Q: The target's very first residue, a methionine, lies in the binding site, where a strand runs beside a helix. The protein is an HPF/RaiA family ribosome-associated protein from Geothrix, possibly a single domain of it, and the binder is a nanobody.

Target sequence: MRIEVRSSGFTTSEALRAHLERRLGSAIARRADGILRLVVRMRDENGPRGGLDKRCRIEFELRGGPRQVVEAVAGDFYAAVDAASRRLGRAVDRALDRPLG

Starting nanobody: QVQLQESGGGLVQAGGSLRLSCVASGRTSPEEAAVWFRQAPGKERKFVAAIGDGNPEYAESVKGRFTISRDNAKNTVHLQMNSLKPEDTAVYYCHSLNFRRFDSYWGKGTQVTVSS

This is the structural model for those sequences.
């Protein structure tokens, strides 16, 4: 599995990166064998204006499948990472459990 | 390059116990998820147990019998397997995700054989 992590509009802390690693790892642990690539993009969209402006977007590529995307927006990056990681786990489970047509 | 090496496999009678170890060379981060998979002859690789940032997760078939743990001082993950059954016979693989190196790693596997 190839893994990429990118950030825009802020500098990622070691604490946030460690949190991301834990949440992604836990979300996909059962299905790690079926995933070829993960690309995580974190973006601060509004900056000083505030609101729900922290985006975590995860693109993933499954063995023999198309590229797919999940994302979440929240008031802080830890919450955005948590939500996006949960959505990733559900999306991977659905995609790998479906019969190929 | 990170390398994973499994050990602790072998032949054991049903009802017995084994402790598997997975040692990572070149990895120092305790935050990475570590996973055990197993592959029985002629079957696809199946999830066994995972340890990450929350409570450990287990396949339903091993709950209450297997315990995953981590020794961060030694970069080692363990799988304690108790009350072993013939259906636990498989090659057991260690897997780790390394987001700092943007890759994931598999060990070479260790054979566990449970005789009746």
């Amino acid at each position: 599995m190839r893994i990429e992590v990118r950030s825009s509009g802020f500098t990622t802390s070691e604490a946030l990166r460690a949190h991301l690693e834990r949440r992604l790892g836990s979300a996909i642990a059962r299905r790690a064998d079926g995933i070829l690539r993960l690309v995580v993009r974190m973006r601060d969209e509004n900056g000083p204006r505030g609101g729900l402006d922290k985006r975590c977007r995860i693109e993933f590529e499954l063995r023999g499948g198309p590229r797919q995307v999940v994302e979440a927006v929240a008031g802080d990056f830890y919450a955005a990472v948590d939500a996006a990681s949960r959505r990733l786990g559900r999306a991977v489970d659905r995609a790998l459990d479906r019969p190929l047509g | 390059q990170v390398q994973l090496q499994e050990s602790g496999g072998g032949l054991v009678q049903a009802g017995g116990s084994l402790r598997l170890s997975c040692v990572a060379s070149g990895r120092t981060s305790p935050e990475e998820a570590a996973v055990w998979f197993r592959q029985a002859p002629g079957k696809e690789r199946k999830f066994v147990a995972a340890i990450g940032d929350g409570n450990p997760e287990y396949a339903e078939s091993v709950k209450g019998r297997f315990t995953i743990s981590r020794d961060n001082a030694k970069n080692t993950v363990h799988l304690q397997m108790n009350s072993l059954k013939p259906e636990d016979t498989a090659v057991y693989y260690c897997h780790s995700l390394n987001f700092r190196r943007f890759d994931s790693y598999w060990g070479k596997g260790t054979q566990v054989t449970v005789s009746s």

How does the nanobody sit?

A: Its CDR3 pairs with the target's backbone at M1 and I3, while CDR1, CDR2 and framework residues cover the helix and the adjoining R30 and D33. Numbering is sequential along each chain, with no antibody scheme. All structures and outcomes here are model predictions, untested by experiment.

Q: What does V35->D + F102->N do, in the nanobody's CDR1 and CDR3?

A: The predicted effect is negative, and no reliable binding position emerges. V35 originally rests on target A29, and F102 lies along target I3, E4 and V5. Both nonpolar side chains turn polar, and burying an aspartate may be costly, but their effects cannot be separated.

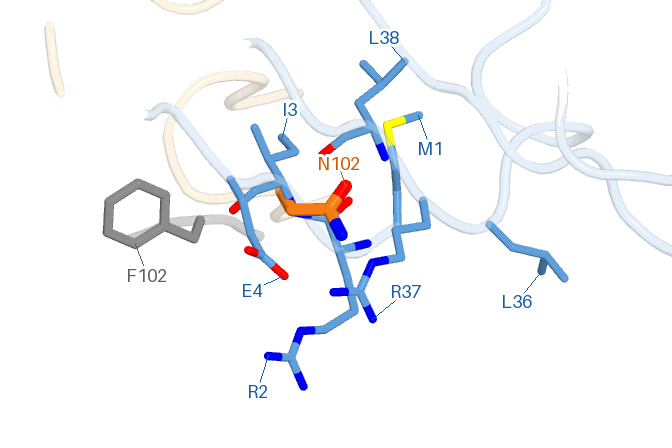
F102->N laid onto the earlier design's pose near target R2, I3 and E4, with the old side chain gray, the new one orange and target residues blue. These views use one predicted model apiece and draw its polar contacts as dashes; the text goes by what most predictions agree on, which may be fewer bonds.

Q: And S104->I, in CDR3?

A: It comes out behind in the prediction, with no dependable pose. Serine hydrogen-bonds to the backbone of target M1, alongside a backbone-to-backbone bond. Isoleucine is bulkier and has no hydroxyl, which may unsettle this pairing.

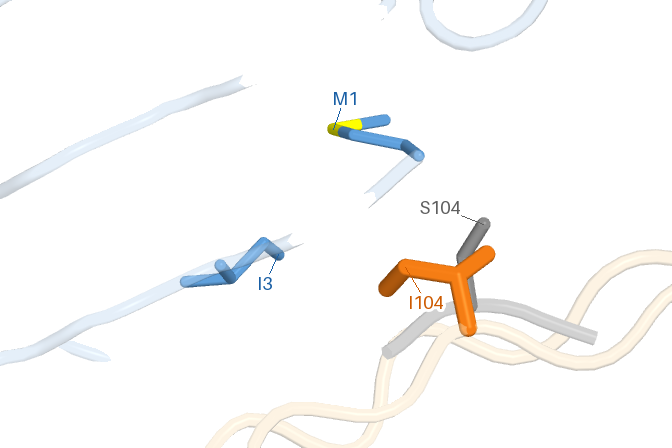
S104->I beside target M1 and I3.

Q: What about F102->M + S104->R?

A: The modelled interaction gets weaker, and the nanobody's placement is again uncertain. Both original residues pair with the target's backbone, at I3 and M1. Methionine stays nonpolar, whereas arginine puts a long, charged chain in place of a small serine. Trouble at 104 would fit the previous variant, though it is not isolated here.

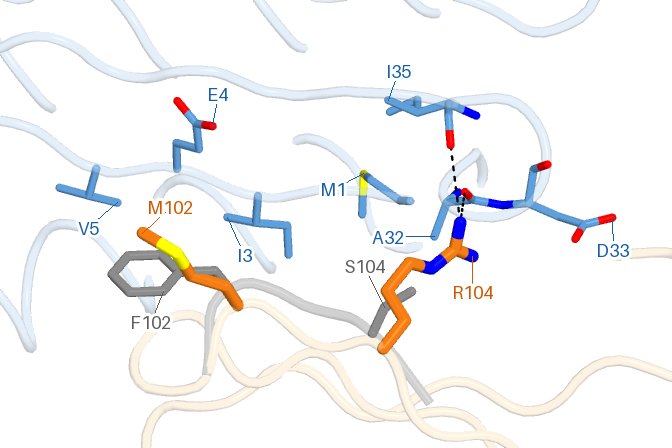
F102->M + S104->R with target M1, I3, E4 and V5.

Q: How does E57->Q + F102->G fare, in CDR2 and CDR3?

A: It is predicted to boost binding and becomes the template, the design that further mutations build on. E57 only grazes target R30, while Q57 hydrogen-bonds to the backbone of target S26. The backbone of neighboring Y58 gains a bond to target R30. Glycine gives up the ring's packing but keeps the backbone bond to target I3, so that pairing needs no side chain. Either mutation could supply the gain.

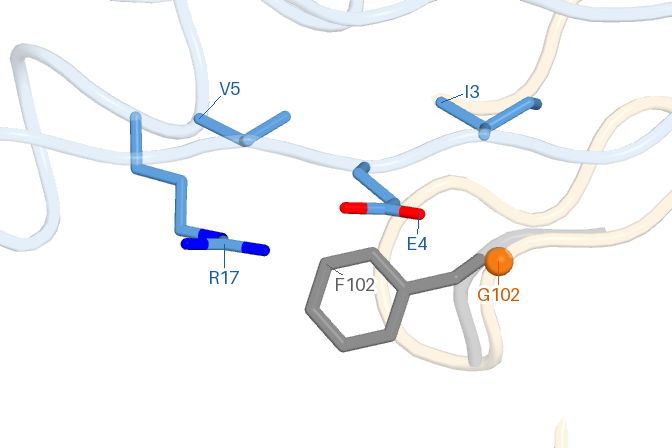
F102->G near target I3, E4, V5 and R17.

Q: What happens with A33->L, in CDR1?

A: This variant comes out ahead in the prediction and is carried forward. Alanine touches target G25, and leucine extends to target A29 as well. Those small residues leave room on the helix that a larger nonpolar side chain plausibly fills. The gain comes despite lost contacts with target A18 and I28 and the loss of S104's backbone-to-backbone bond.

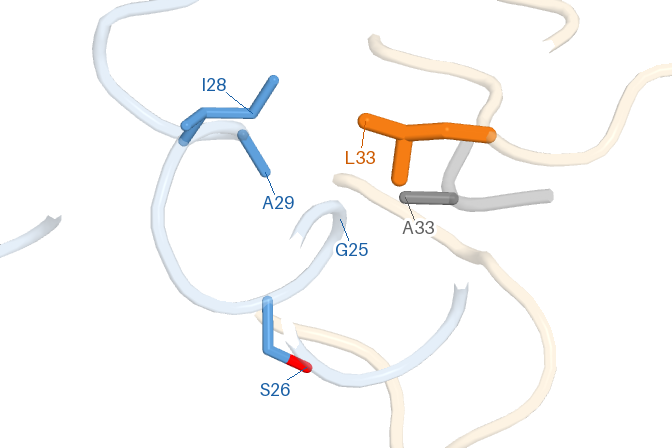
A33->L with target G25, S26, I28 and A29.

Q: And E31->N + D103->A, in CDR1 and CDR3?

A: The predicted effect is positive, making this the template. Position 31 has no steady contact before or after, and position 103 goes from brushing target M1 to brushing M1 and I3. Elsewhere, the nanobody's L97 regains target I28 and S104 recovers its backbone bond. Shedding negative charge near target E21 might help, but the direct contacts explain little.

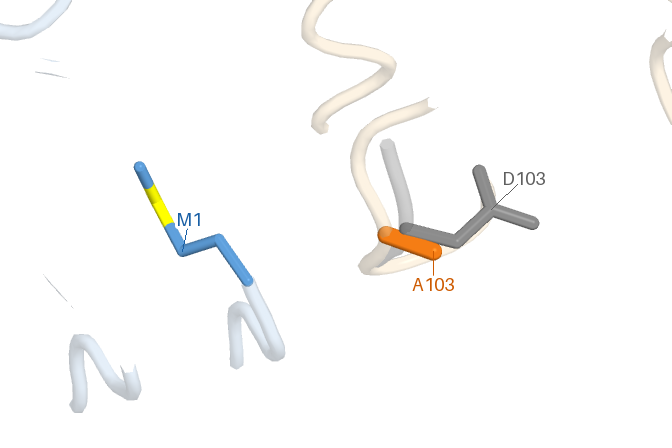
D103->A beside target M1.

Q: What comes of A50->L + A103->L, in CDR2 and CDR3?

A: The pair is predicted to diminish binding sharply. L103 reaches target R2, and L50 skims target R30 as well as the A29 that alanine skims. The nanobody's F37 gains contact with R30, but F47 leaves A29, and Q57 and Y58 lose their hydrogen bonds. Extra bulk at 50 may displace this patch, although neither mutation is tested alone.

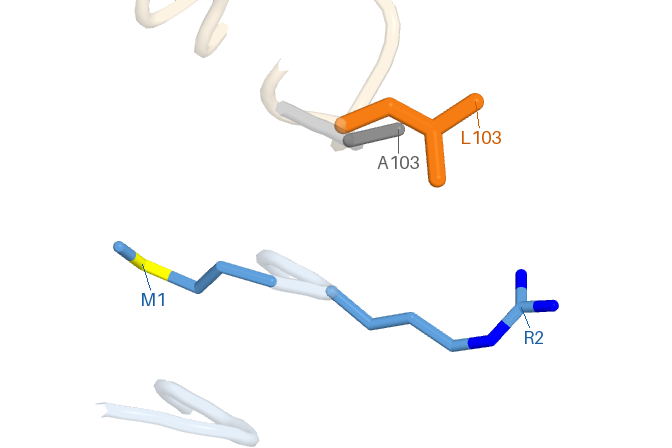
A103->L near target M1 and R2.

Q: What does N98->D do, in CDR3?

A: It is predicted to be harmless, with no real gain, so the template stays. Both side chains only graze target I3, which may be why the charge is tolerated. New contacts from the nanobody's N31 to target E21 and from L97 to target A32 bring no net benefit.

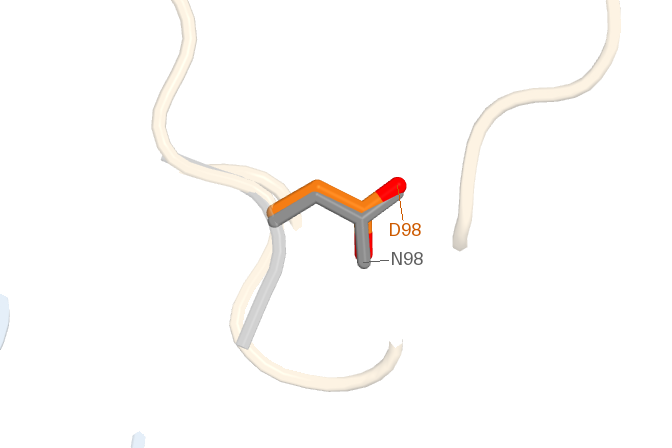
N98->D, with no target residue close enough to be drawn.

Q: How about Q57->P + G102->H?

A: The modelled interaction gets much weaker. Proline lacks glutamine's amide, loses the bond to target S26 and merely brushes target R30. Histidine keeps the backbone pairing with target I3 and adds a hydrogen bond there, but the nanobody's R100 stops resting against target R17. Either site could be responsible.

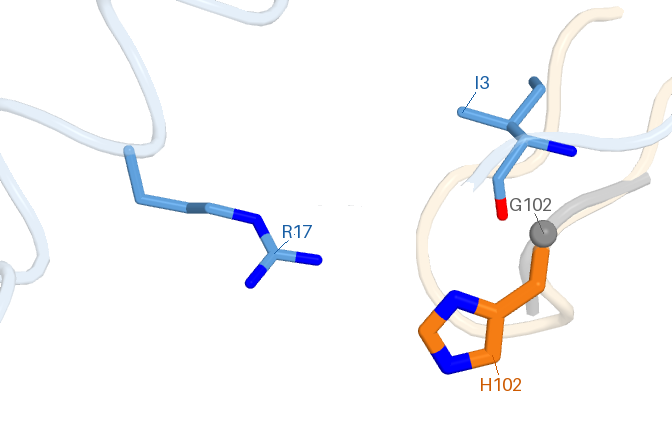
G102->H with target I3 and R17.

Q: And Y58->E + G102->Y, in CDR2 and CDR3?

A: This variant falls far behind in the prediction. E58 keeps the backbone bond to target R30. Y102 keeps its bond to target I3 and lies along I3, E4 and V5, much as the original phenylalanine does. Yet R100 again loses its packing with target R17. A side chain at 102 may disturb that arrangement, though E58 could contribute.

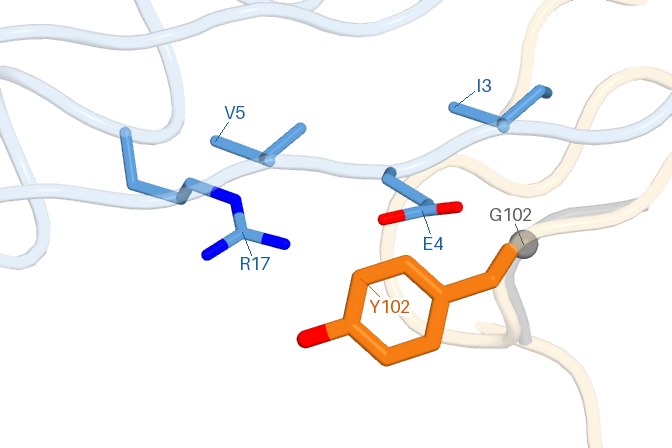
G102->Y with target I3, E4, V5 and R17.

Q: What is the result of L33->N + G102->V?

A: The predicted effect is strongly negative. The polar N33 still touches target G25 but gives up A29. Valine contacts target I3 without glycine's backbone bond, and R100 once more loses its packing with target R17. That recurring loss suggests glycine suits this template, although each replacement comes with a second mutation.

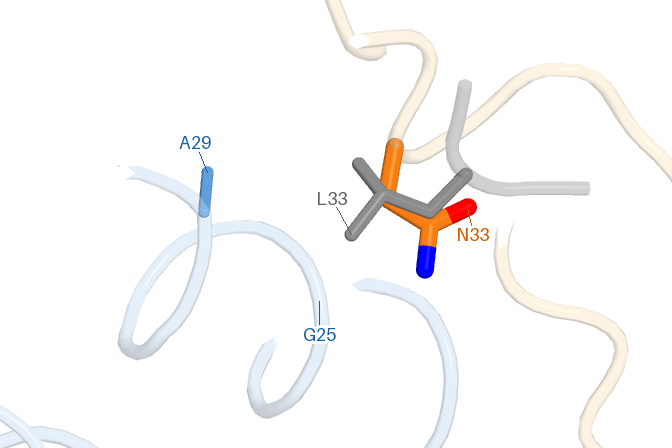
L33->N near target G25 and A29.

Q: What about L97->A + F99->Y, both in CDR3?

A: Together they are predicted to be very harmful. Leucine contacts target M1 and I28, whereas alanine hardly reaches I3. Tyrosine keeps phenylalanine's contacts with target I3, E21 and L24 and hydrogen-bonds to the backbone of G25, but the backbone bond to target R17 goes. Lost nonpolar contact and a hydroxyl in a largely greasy groove are both plausible costs.

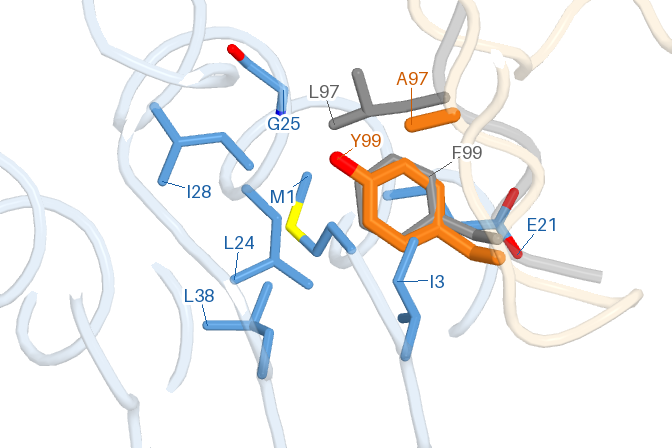
L97->A + F99->Y among target M1, I3, E21, L24, G25 and I28.

Q: And L97->V + N98->S?

A: The modelled interaction gets stronger, and this becomes the template. Valine keeps target M1 but releases I28, which the nanobody's L33 and F99 now both contact. The shorter side chain may let these neighbors settle closer. Serine, like asparagine, only skims target I3, but a contribution from it cannot be excluded.

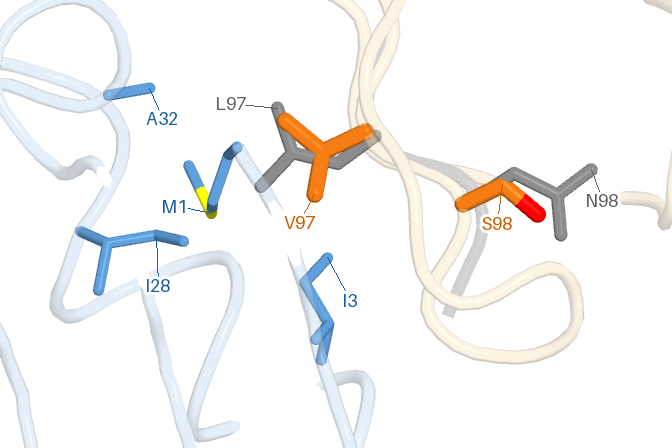
L97->V + N98->S with target M1, I3, I28 and A32.

Q: What does Y58->N do?

A: The prediction is essentially unchanged, and the template keeps tyrosine. The backbone bond to target R30 gives way to a glancing contact, so neither that bond nor the ring seems essential.

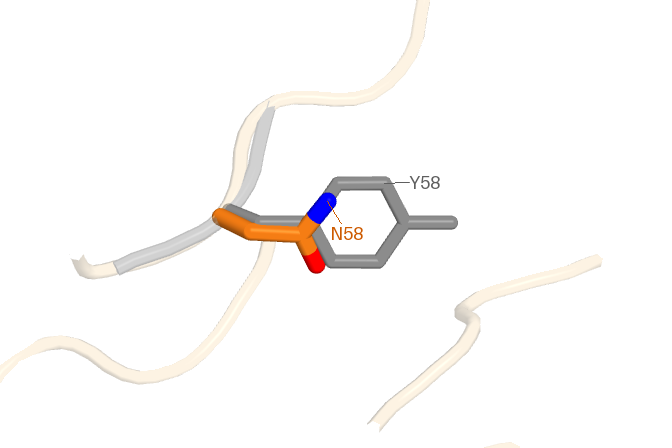
Y58->N, with no target residue near enough to be drawn.

Q: How does L33->P fare?

A: It is predicted to diminish binding. Leucine spans target G25, I28 and A29, while proline reaches only G25. The nanobody's V97 also loses target M1, and R45 loses its packing with target D33. New contacts from N31 to target A18 and R22 do not compensate. This fits a need for nonpolar reach at 33, though proline may also distort the loop.

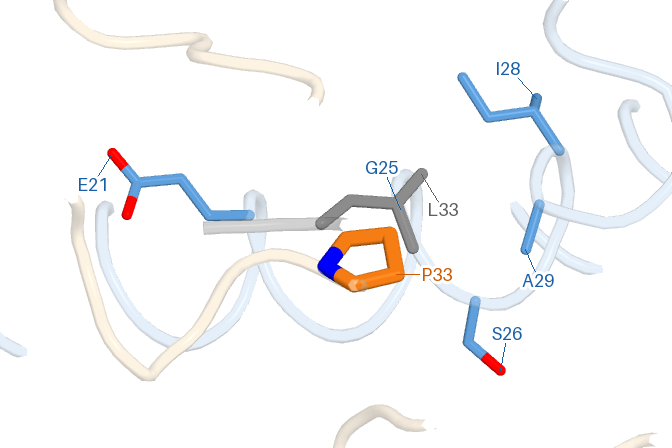
L33->P near target G25, I28 and A29.

Q: What happens with F99->V + R100->F, in CDR3?

A: The variant comes out behind in the prediction. F99 lies among target I3, E21, L24, G25 and I28, of which valine retains only E21. F100 still rests against target R17 and E21, but cannot form arginine's salt bridges with target E14 and E21. Both losses could matter, and new CDR1 contacts with target E21 and R22 do not offset them.

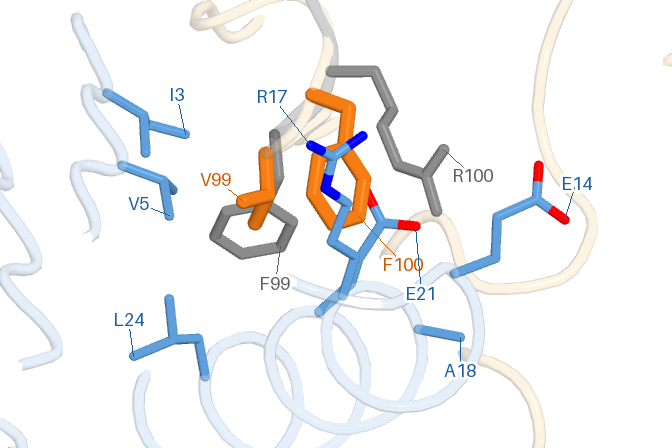
F99->V + R100->F with target I3, E14, R17, E21 and L24.

Q: And V97->W?

A: The predicted effect is heavily negative. Valine contacts just target M1, while tryptophan also reaches I3, L24, G25, I28, A32 and L38. However, the nanobody's L33 loses target I28, and R45 loses its salt bridge with target D33. The large ring probably wedges into the groove at its neighbors' expense, so more contact need not mean a better fit.

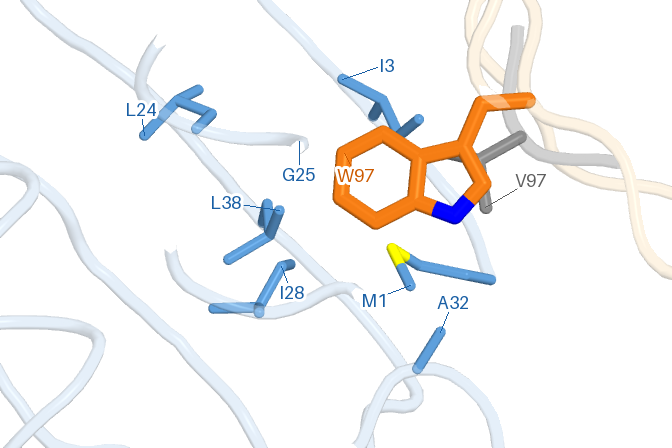
V97->W among target M1, I3, L24, I28, A32 and L38.

Q: What does A103->I do?

A: It is neutral in the prediction, and alanine stays. Both residues only brush target M1 and I3. This tolerance of bulk hints that A50->L is the costlier half of the earlier leucine pair, though isoleucine and leucine differ in shape.

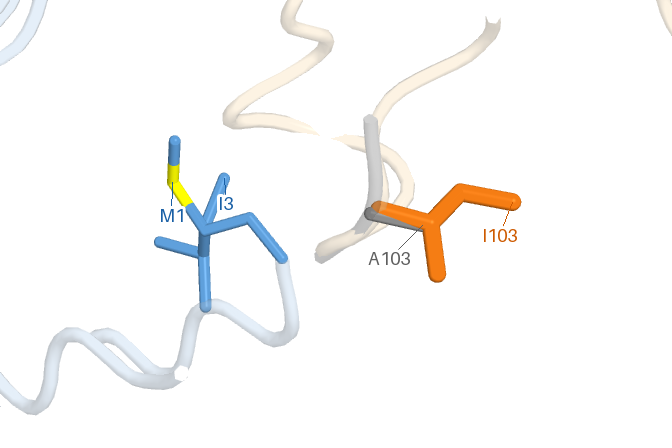
A103->I beside target M1 and I3.

Q: Which design is best overall?

A: The one carrying E31->N + A33->L + E57->Q + L97->V + N98->S + F102->G + D103->A. It comes out far ahead of the start in the prediction, with a confidently modelled interface.

Final nanobody: QVQLQESGGGLVQAGGSLRLSCVASGRTSPNELAVWFRQAPGKERKFVAAIGDGNPQYAESVKGRFTISRDNAKNTVHLQMNSLKPEDTAVYYCHSVSFRRGASYWGKGTQVTVSS

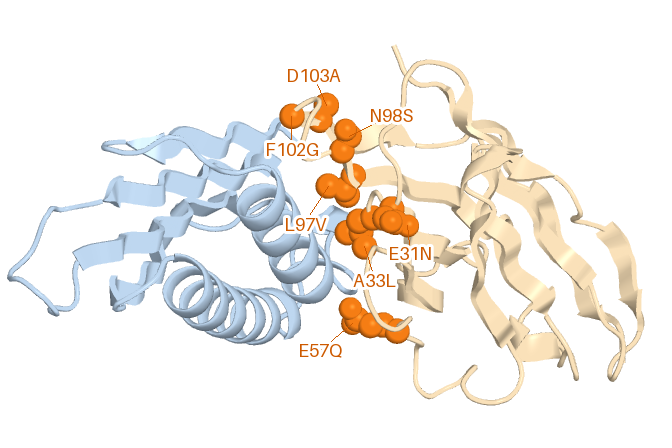
The whole final complex, with the target pale blue, the binder pale orange and side chains that differ from the start as orange spheres.

Q: What does this target want from a binder?

A: The predictions favor nonpolar side chains of the right size between its strand and helix: leucine at nanobody position 33 over target G25, I28 and A29, valine at 97 against target M1, and phenylalanine at 99 in the groove by target I3 and L24. They also favor backbone pairing with target I3 and M1 through small residues, glycine at 102 and serine at 104.

Polar contacts surround this core. The nanobody's R100 forms salt bridges with target E14 and E21, D53 with target R22, and R45 with target D33, while Q57 bonds to the backbone of target S26. Framework F37, F47 and W106 cover target A29, R30 and D33. The individual worth of these contacts is not isolated.

Positions 58, 98 and 103 tolerate some change. The predictions argue against tryptophan at 97, proline at 33 and isoleucine at 104. Less certainly, since the evidence comes from paired mutations, they disfavor aspartate at 35, bulk at 50, proline at 57, alanine at 97 and replacing F99, R100 or G102.